User: The target is small ribosomal subunit protein uS8 from Caldicellulosiruptor bescii: MYVIDPIADMLTRIRNANNARHEIVDIPASKMKKAIAQILLEEGFIKDYEIIDDGKNGIIRIRLKYGPNKERAITGLKRISKPGRRVYAGKDELPRVLGGLGIAIISTSKGIMTDKKARKEGVGGEVLCYVW

The starting nanobody is: QVQLVESGGGLVQAGGSLRLSCAASGFTLSDLFMYWYRQAPGKEREWVAAIRSGLLIKRYADSVKGRFTISRDNAKNTVYLQMNSLKPEDTAVYYCNVAEIRGFEIIKQYWGQGTQVTVSA

Folding the sequences together gives this model.
């Protein structure tokens, strides 16, 4: 199946599984999506993830994170930059989500990173999405 | 109606510890985010730490990461900031803040009166 916006597809799969309180969500793997999953893990939004070899490009299996009252660790996700309508931010105009409780994921010349790390590295880039 | 009362500030030597408390009343927990900010003399107020309800997500400013721990006691409707390995640079008035959000935006904030923390060399 041809997916026009693979990042939007990833975010939609996560949102749907998260709203349904599913334990896991499977996402067709890519280098960019793996980098996003790693950031979600490091920032505490997911429990863990693993790569499953399916004989093709692989599957990212994300284990979603919930609190004792079934409170979701991820409250929302929003695709910002899209094919046909890209959004960029300079190093001095990087977005801040919920005063820092959320994150923006930025594609930079130094790799895919959070707004906080991009600010520390002194780089701007394409604003891929917000997570909070 | 919403009230935030900070306590636990004081004078401490460098390397010491303090625990700040913020007792909250007049709000519902479901849509509120809890923050600690600080303001040193002659500087702008800066974010220090944040916690969402349920303890799933905690965030810290780089300058305090590894030294400060934010926590919450839902039964007492109280947020804490444990400050260890204090430095003179941590000297500031510390403010408790509660934010109401909608989506990814803060729509309303409530502030406490602040509590002074002074760290001597």
């Amino acid at each position: 199946m041809y997916v026009i916006d693979p990042i939007a597809d990833m975010l939609t799969r996560i949102r749907n599984a998260n709203n349904a309180r599913h334990e896991i969500v499977d996402i067709p793997a890519s280098k960019m999506k793996k980098a996003i999953a790693q950031i979600l893990l490091e920032e505490g939004f997911i429990k863990d993830y693993e790569i499953i070899d399916d004989g093709k490009n692989g599957i990212i299996r994300i284990r979603l994170k919930y609190g004792p009252n079934k409170e979701r660790a991820i409250t929302g996700l929003k695709r910002i930059s899209k094919p046909g309508r890209r959004v960029y931010a300079g190093k001095d105009e990087l977005p801040r989500v919920l005063g820092g409780l959320g994150i923006a994921i930025i594609s930079t010349s130094k790799g895919i990173m959070t707004d906080k790390k991009a600010r520390k590295e002194g780089v701007g880039g394409e604003v891929l999405c917000y997570v909070w | 109606q919403v009230q935030l009362v900070e306590s636990g500030g004081g004078l401490v030597q460098a390397g010491g510890s303090l625990r700040l408390s913020c007792a909250a009343s007049g709000f519902t927990l479901s849509d509120l985010f809890m923050y600690w900010y600080r303001q040193a003399p002659g500087k702008e107020r800066e974010w220090v730490a944040a916690i969402r309800s349920g303890l799933l997500i905690k965030r810290y400013a780089d300058s305090v990461k590894g030294r400060f721990t934010i926590s919450r006691d839902n039964a007492k409707n109280t947020v804490y900031l444990q400050m260890n390995s204090l430095k003179p640079e941590d000297t500031a008035v510390y403010y408790c803040n509660v934010a109401e959000i909608r989506g990814f935006e803060i729509i309303k904030q409530y502030w406490g009166q602040g509590t002074q923390v002074t760290v001597s060399a």

Where does it sit?

Expert: It covers the target's Leu98 and Leu101, with CDR2 reaching Glu43 and the stretch from Tyr66 to Ala73, and CDR3 reaching Tyr130 and Trp132. All structures and outcomes here are computed, not measured. Numbering is sequential along each chain, not by an antibody scheme.

User: Taking that design as the reference, what does L56F do?

Expert: In CDR2, Leu56 lies against target Tyr66, Gly67, Glu71 and Ala73. The mutant scores level with the reference, so leucine stays. Phenylalanine keeps those contacts and adds target Lys65, apparently to little effect.

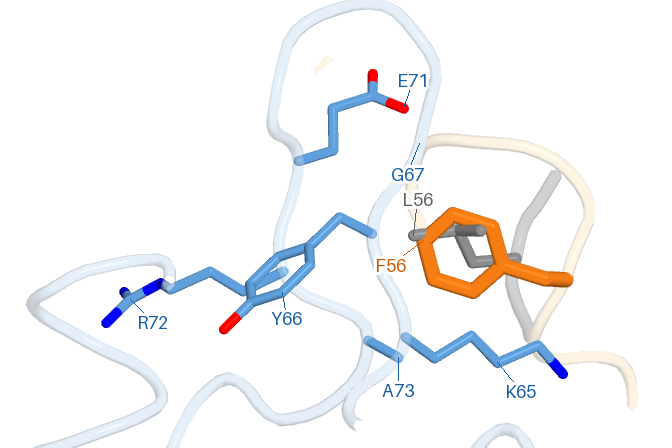
L56F beside target Tyr66 and Glu71, with the old side chain gray, the new one orange and target residues blue. These views use one predicted model apiece and draw its polar contacts as dashes; the discussion ignores those that don't recur across predictions.

User: What about L56M/R59W/G103N?

Expert: Besides Leu56, this replaces Arg59, which forms a salt bridge with target Glu43, and Gly103, whose backbone hydrogen-bonds to target Trp132. Computed binding drops sharply. No reliable pose emerges; losing the salt bridge is one possible cause.

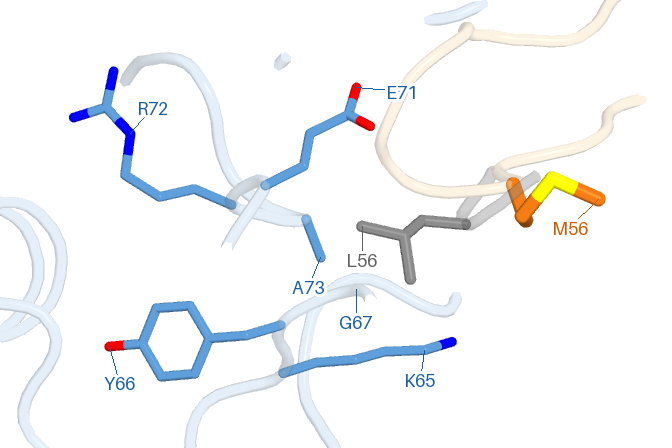
L56M laid onto the earlier pose, near target Tyr66 and Glu71.

User: And G54P/R59M/F104G?

Expert: Binder Gly54 grazes target Glu71, Arg59 pairs with Glu43, and Phe104 rests on target Lys78, Tyr130 and Trp132. This mutant scores far below the reference. It cannot be placed with confidence, perhaps because both a charge pair and an aromatic contact are removed.

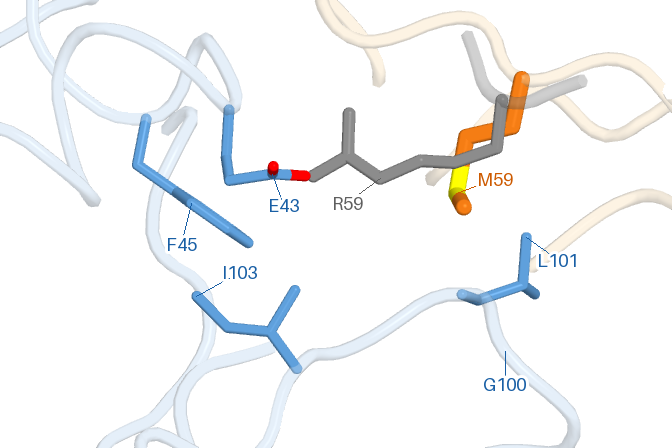
R59M near target Glu43, Phe45 and Leu101.

User: What happens with L56D?

Expert: An acid replaces the leucine lying along the target's Tyr66 loop. Predicted affinity is essentially unchanged, and the reference stands. Asp56 only brushes target Lys65, while binder Leu55 settles on Glu71 and Ala73, possibly compensating.

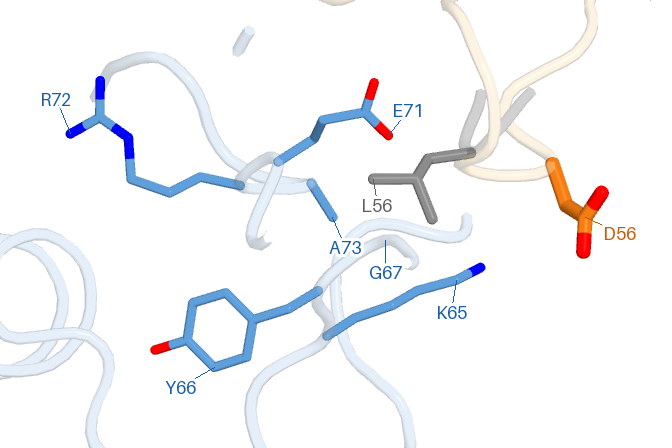
L56D near target Lys65, Glu71 and Ala73.

User: How does R52N fare?

Expert: Arg52 in CDR2 hydrogen-bonds to target Thr75 and the backbone of Arg72 and Ala73. Predicted affinity rises, making this the reference. Asn52 keeps the Ala73 bond and touches target Leu101, as binder Ile57 now does, while Arg59 gains a bond to that leucine's backbone. The shorter side chain may let CDR2 fit closer.

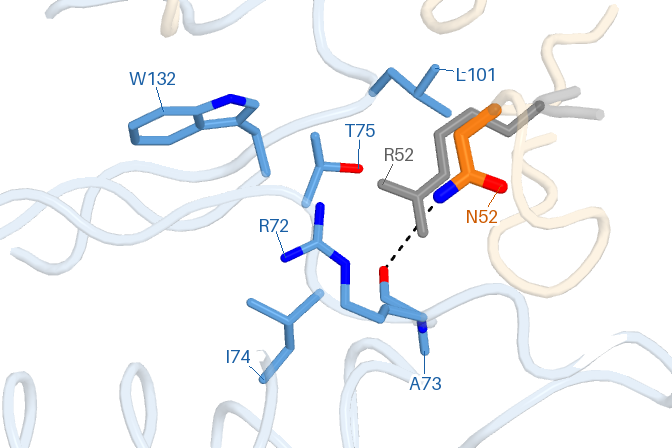
R52N among target Arg72, Ala73, Thr75 and Leu101.

User: What about G54N/F104Y?

Expert: Gly54 skims target Glu71 and Arg72, and Phe104 sits on the Lys78, Tyr130 and Trp132 patch. The pair is predicted to stabilize the complex and is carried forward. Asn54 rests against Glu71 and hydrogen-bonds to Arg72's backbone, while Tyr104 retains the ring contacts. The new bond may help, but neither substitution is tested alone.

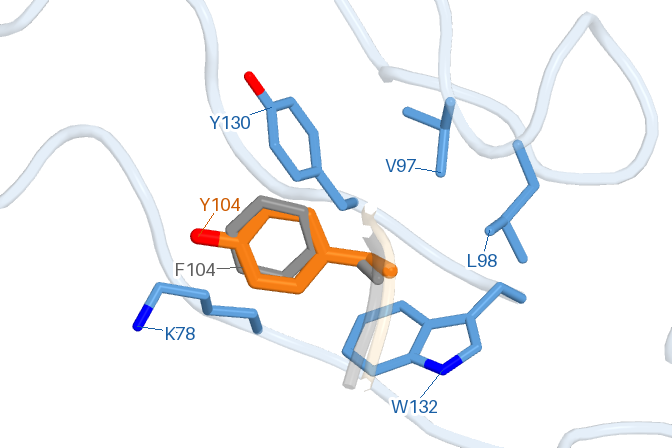
F104Y against target Lys78, Tyr130 and Trp132.

User: And I57M/Y104L/I106V?

Expert: Ile57 touches target Phe45 and Leu101, Tyr104 the aromatic patch, and Ile106 target Leu98. Computed binding goes down steeply. Met57 leaves Leu101, Leu104 trades Lys78 for Leu98, and Val106 has no lasting contact. Binder Tyr35 also loses Leu101, so poorer hydrophobic coverage is a plausible cause.

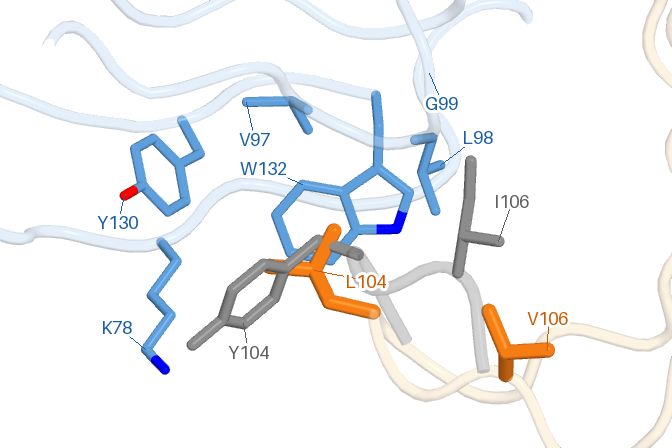
Y104L/I106V near target Leu98, Tyr130 and Trp132.

User: What does A50L do?

Expert: Ala50 in CDR2 sits against target Leu101. The mutant scores below the reference. Leu50 reaches target Gly100 too, but binder Phe33 loses Leu98, and Tyr35 and Ile57 lose Leu101. The extra bulk seems to displace its neighbours.

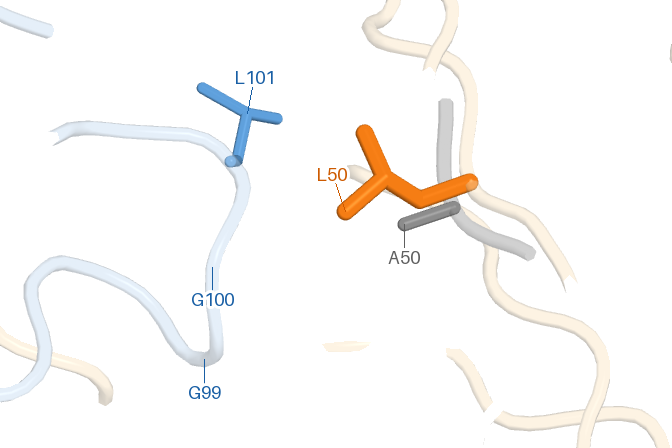
A50L beside target Gly100 and Leu101.

User: And M34A?

Expert: Met34 in CDR1 has no persistent target contact. Computed binding goes up, and Ala34 joins the reference. It makes no steady contact either, so the contacts leave this gain unexplained.

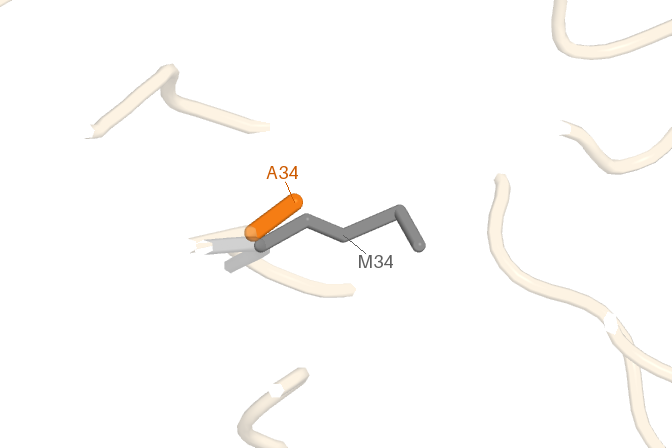
M34A, with no target residue close enough to draw.

User: How about I51L/N52I?

Expert: Ile51 just grazes target Leu101, while Asn52 lies against it. Predicted affinity falls a long way. Ile52 still meets Leu101, but Leu51 and Ile57 do not, and Tyr35 loses its packing against target Leu98 and Gly99. Together the substitutions may disturb the fit around this loop.

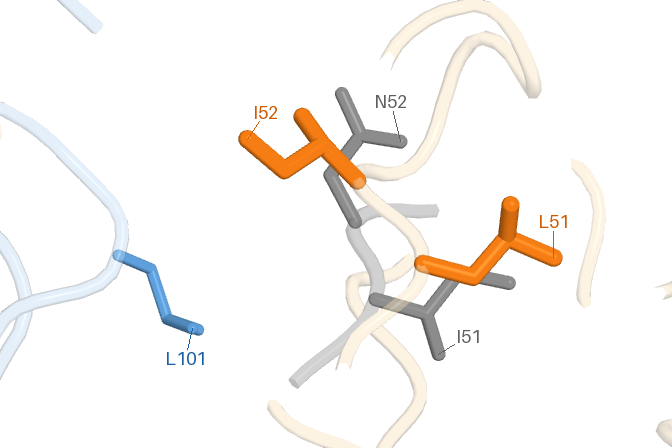
I51L/N52I beside target Leu101.

User: What about G103Y/Y104F?

Expert: Gly103 bonds through its backbone to target Trp132, and Tyr104 covers the aromatic patch. Computed binding holds about steady, so neither substitution is kept. Tyr103 preserves the bond and adds packing on Trp132, while Phe104 keeps the same partners, suggesting either ring can serve at 104.

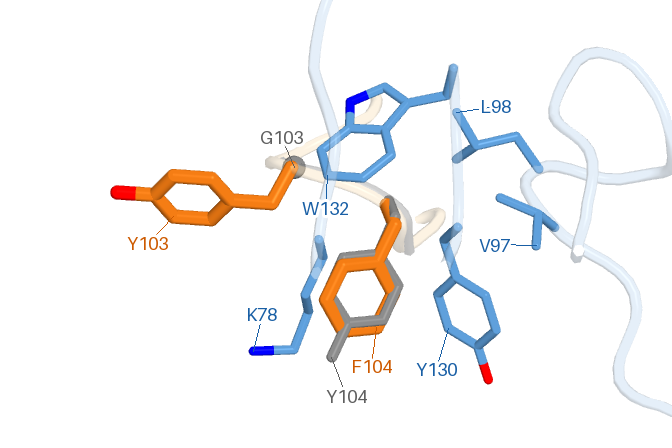
G103Y/Y104F near target Lys78, Tyr130 and Trp132.

User: And Y35R/L56I/Y104L?

Expert: Tyr35 in CDR1 hydrogen-bonds to target Leu98's backbone and touches Leu98, Gly99 and Leu101; Leu56 lines the Tyr66 loop, and Tyr104 the aromatic patch. The combination is predicted to destabilize the complex greatly. Ile56 holds its loop, but Arg35 keeps only Gly99, Leu104 loses Lys78, and Arg59 loses some contact with Glu43. Removing the two rings may be responsible, though their effects cannot be separated.

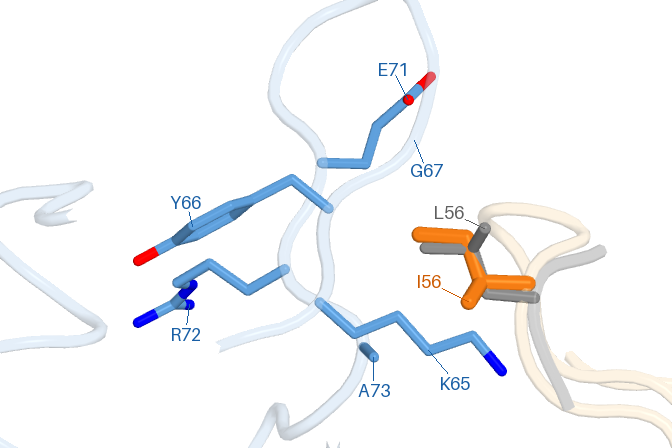
L56I near target Tyr66, Glu71 and Ala73.

User: What does K108Y do?

Expert: Lys108 in CDR3 makes no regular contact with the target. The mutant roughly ties with the reference and is set aside. Tyrosine finds no partner either, which probably explains the tie.

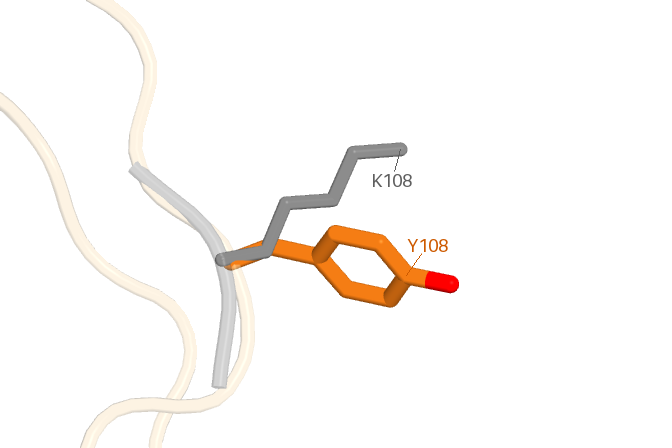
K108Y, with no target residue near enough to show.

User: And E105I?

Expert: Glu105 in CDR3 lightly touches target Leu98. Predicted affinity hardly moves, so glutamate stays. Isoleucine also just brushes Leu98, presumably burying little surface.

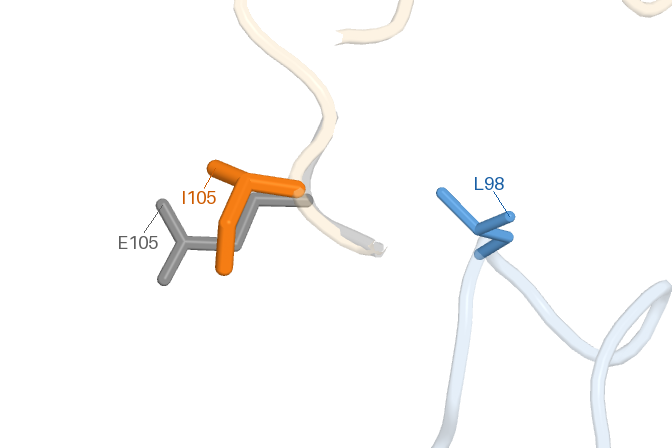
E105I beside target Leu98.

User: What about L32K/E105I/Q109R?

Expert: Leu32 in CDR1 and Gln109 in CDR3 lack steady target contacts, while Glu105 skims Leu98. This mutant scores above the reference and replaces it. Lys32 finds no partner, and Ile105 and Arg109 merely graze target Leu98 and Gly99, respectively. Since E105I alone is neutral, the other substitutions or the combination probably matter. The binder becomes more positive, but the contacts offer no clear explanation.

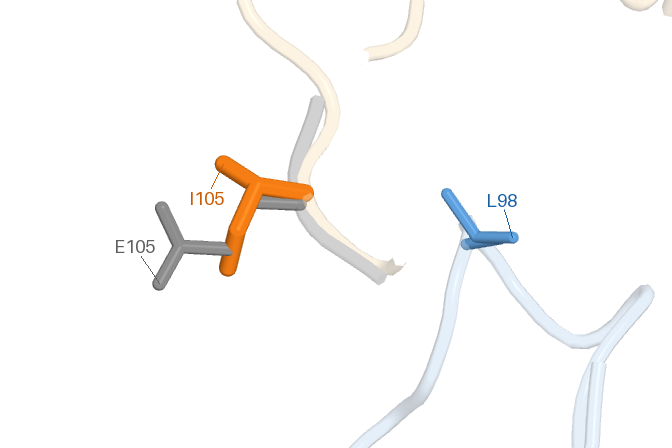
E105I from the triple mutant, beside target Leu98.

User: And I107T?

Expert: Ile107 in CDR3 has no stable target partner. Computed binding stays about the same, and the reference is retained. Threonine has none either, suggesting this side chain matters little to the interface.

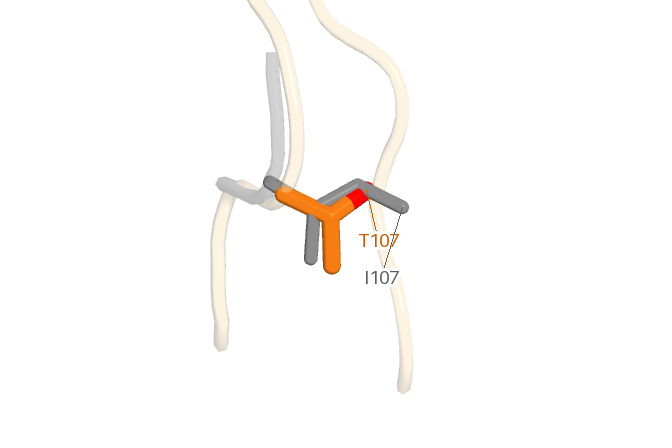
I107T, with no target residue within drawing range.

User: Which design is best overall?

Expert: The one carrying L32K/M34A/R52N/G54N/F104Y/E105I/Q109R, which scores far above the start and has a confidently predicted interface: QVQLVESGGGLVQAGGSLRLSCAASGFTLSDKFAYWYRQAPGKEREWVAAINSNLLIKRYADSVKGRFTISRDNAKNTVYLQMNSLKPEDTAVYYCNVAEIRGYIIIKRYWGQGTQVTVSA

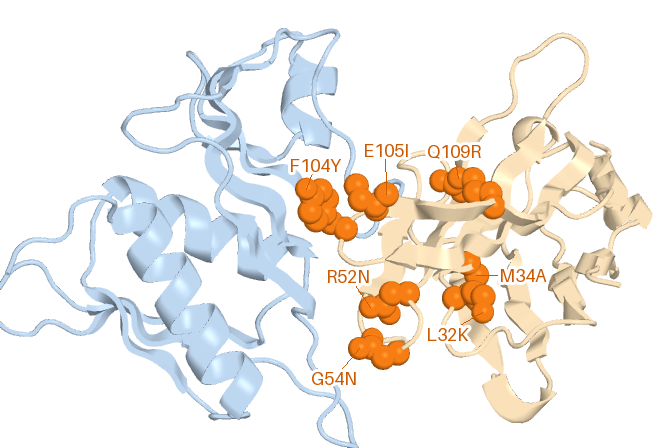
The final complex, with the target pale blue, the binder pale orange and side chains that differ from the start as orange spheres.

User: What does this target want from a binder?

Expert: The predictions favor a snug fit around target Leu98 and Leu101, supplied by the binder's aromatic Phe33 and Tyr35, small Ala50, compact polar Asn52, and hydrophobic Ile57, Ile101 and Ile106. Around that centre, they favor an aromatic ring at binder position 104 against Tyr130 and Trp132, Arg59 paired with target Glu43, and possibly Asn54 bonding to target Arg72's backbone. Framework Asp62 adds salt bridges to target Lys116 and Lys120.

Binder positions 56, 105, 107 and 108 tolerate the single substitutions tried, and residues outside the contact surface can still matter, as Ala34 shows. The predictions argue against bulk at 50 and, on the evidence of combined substitutions only, against isoleucine at 52, replacing Arg59, or giving up the rings at 35 and 104.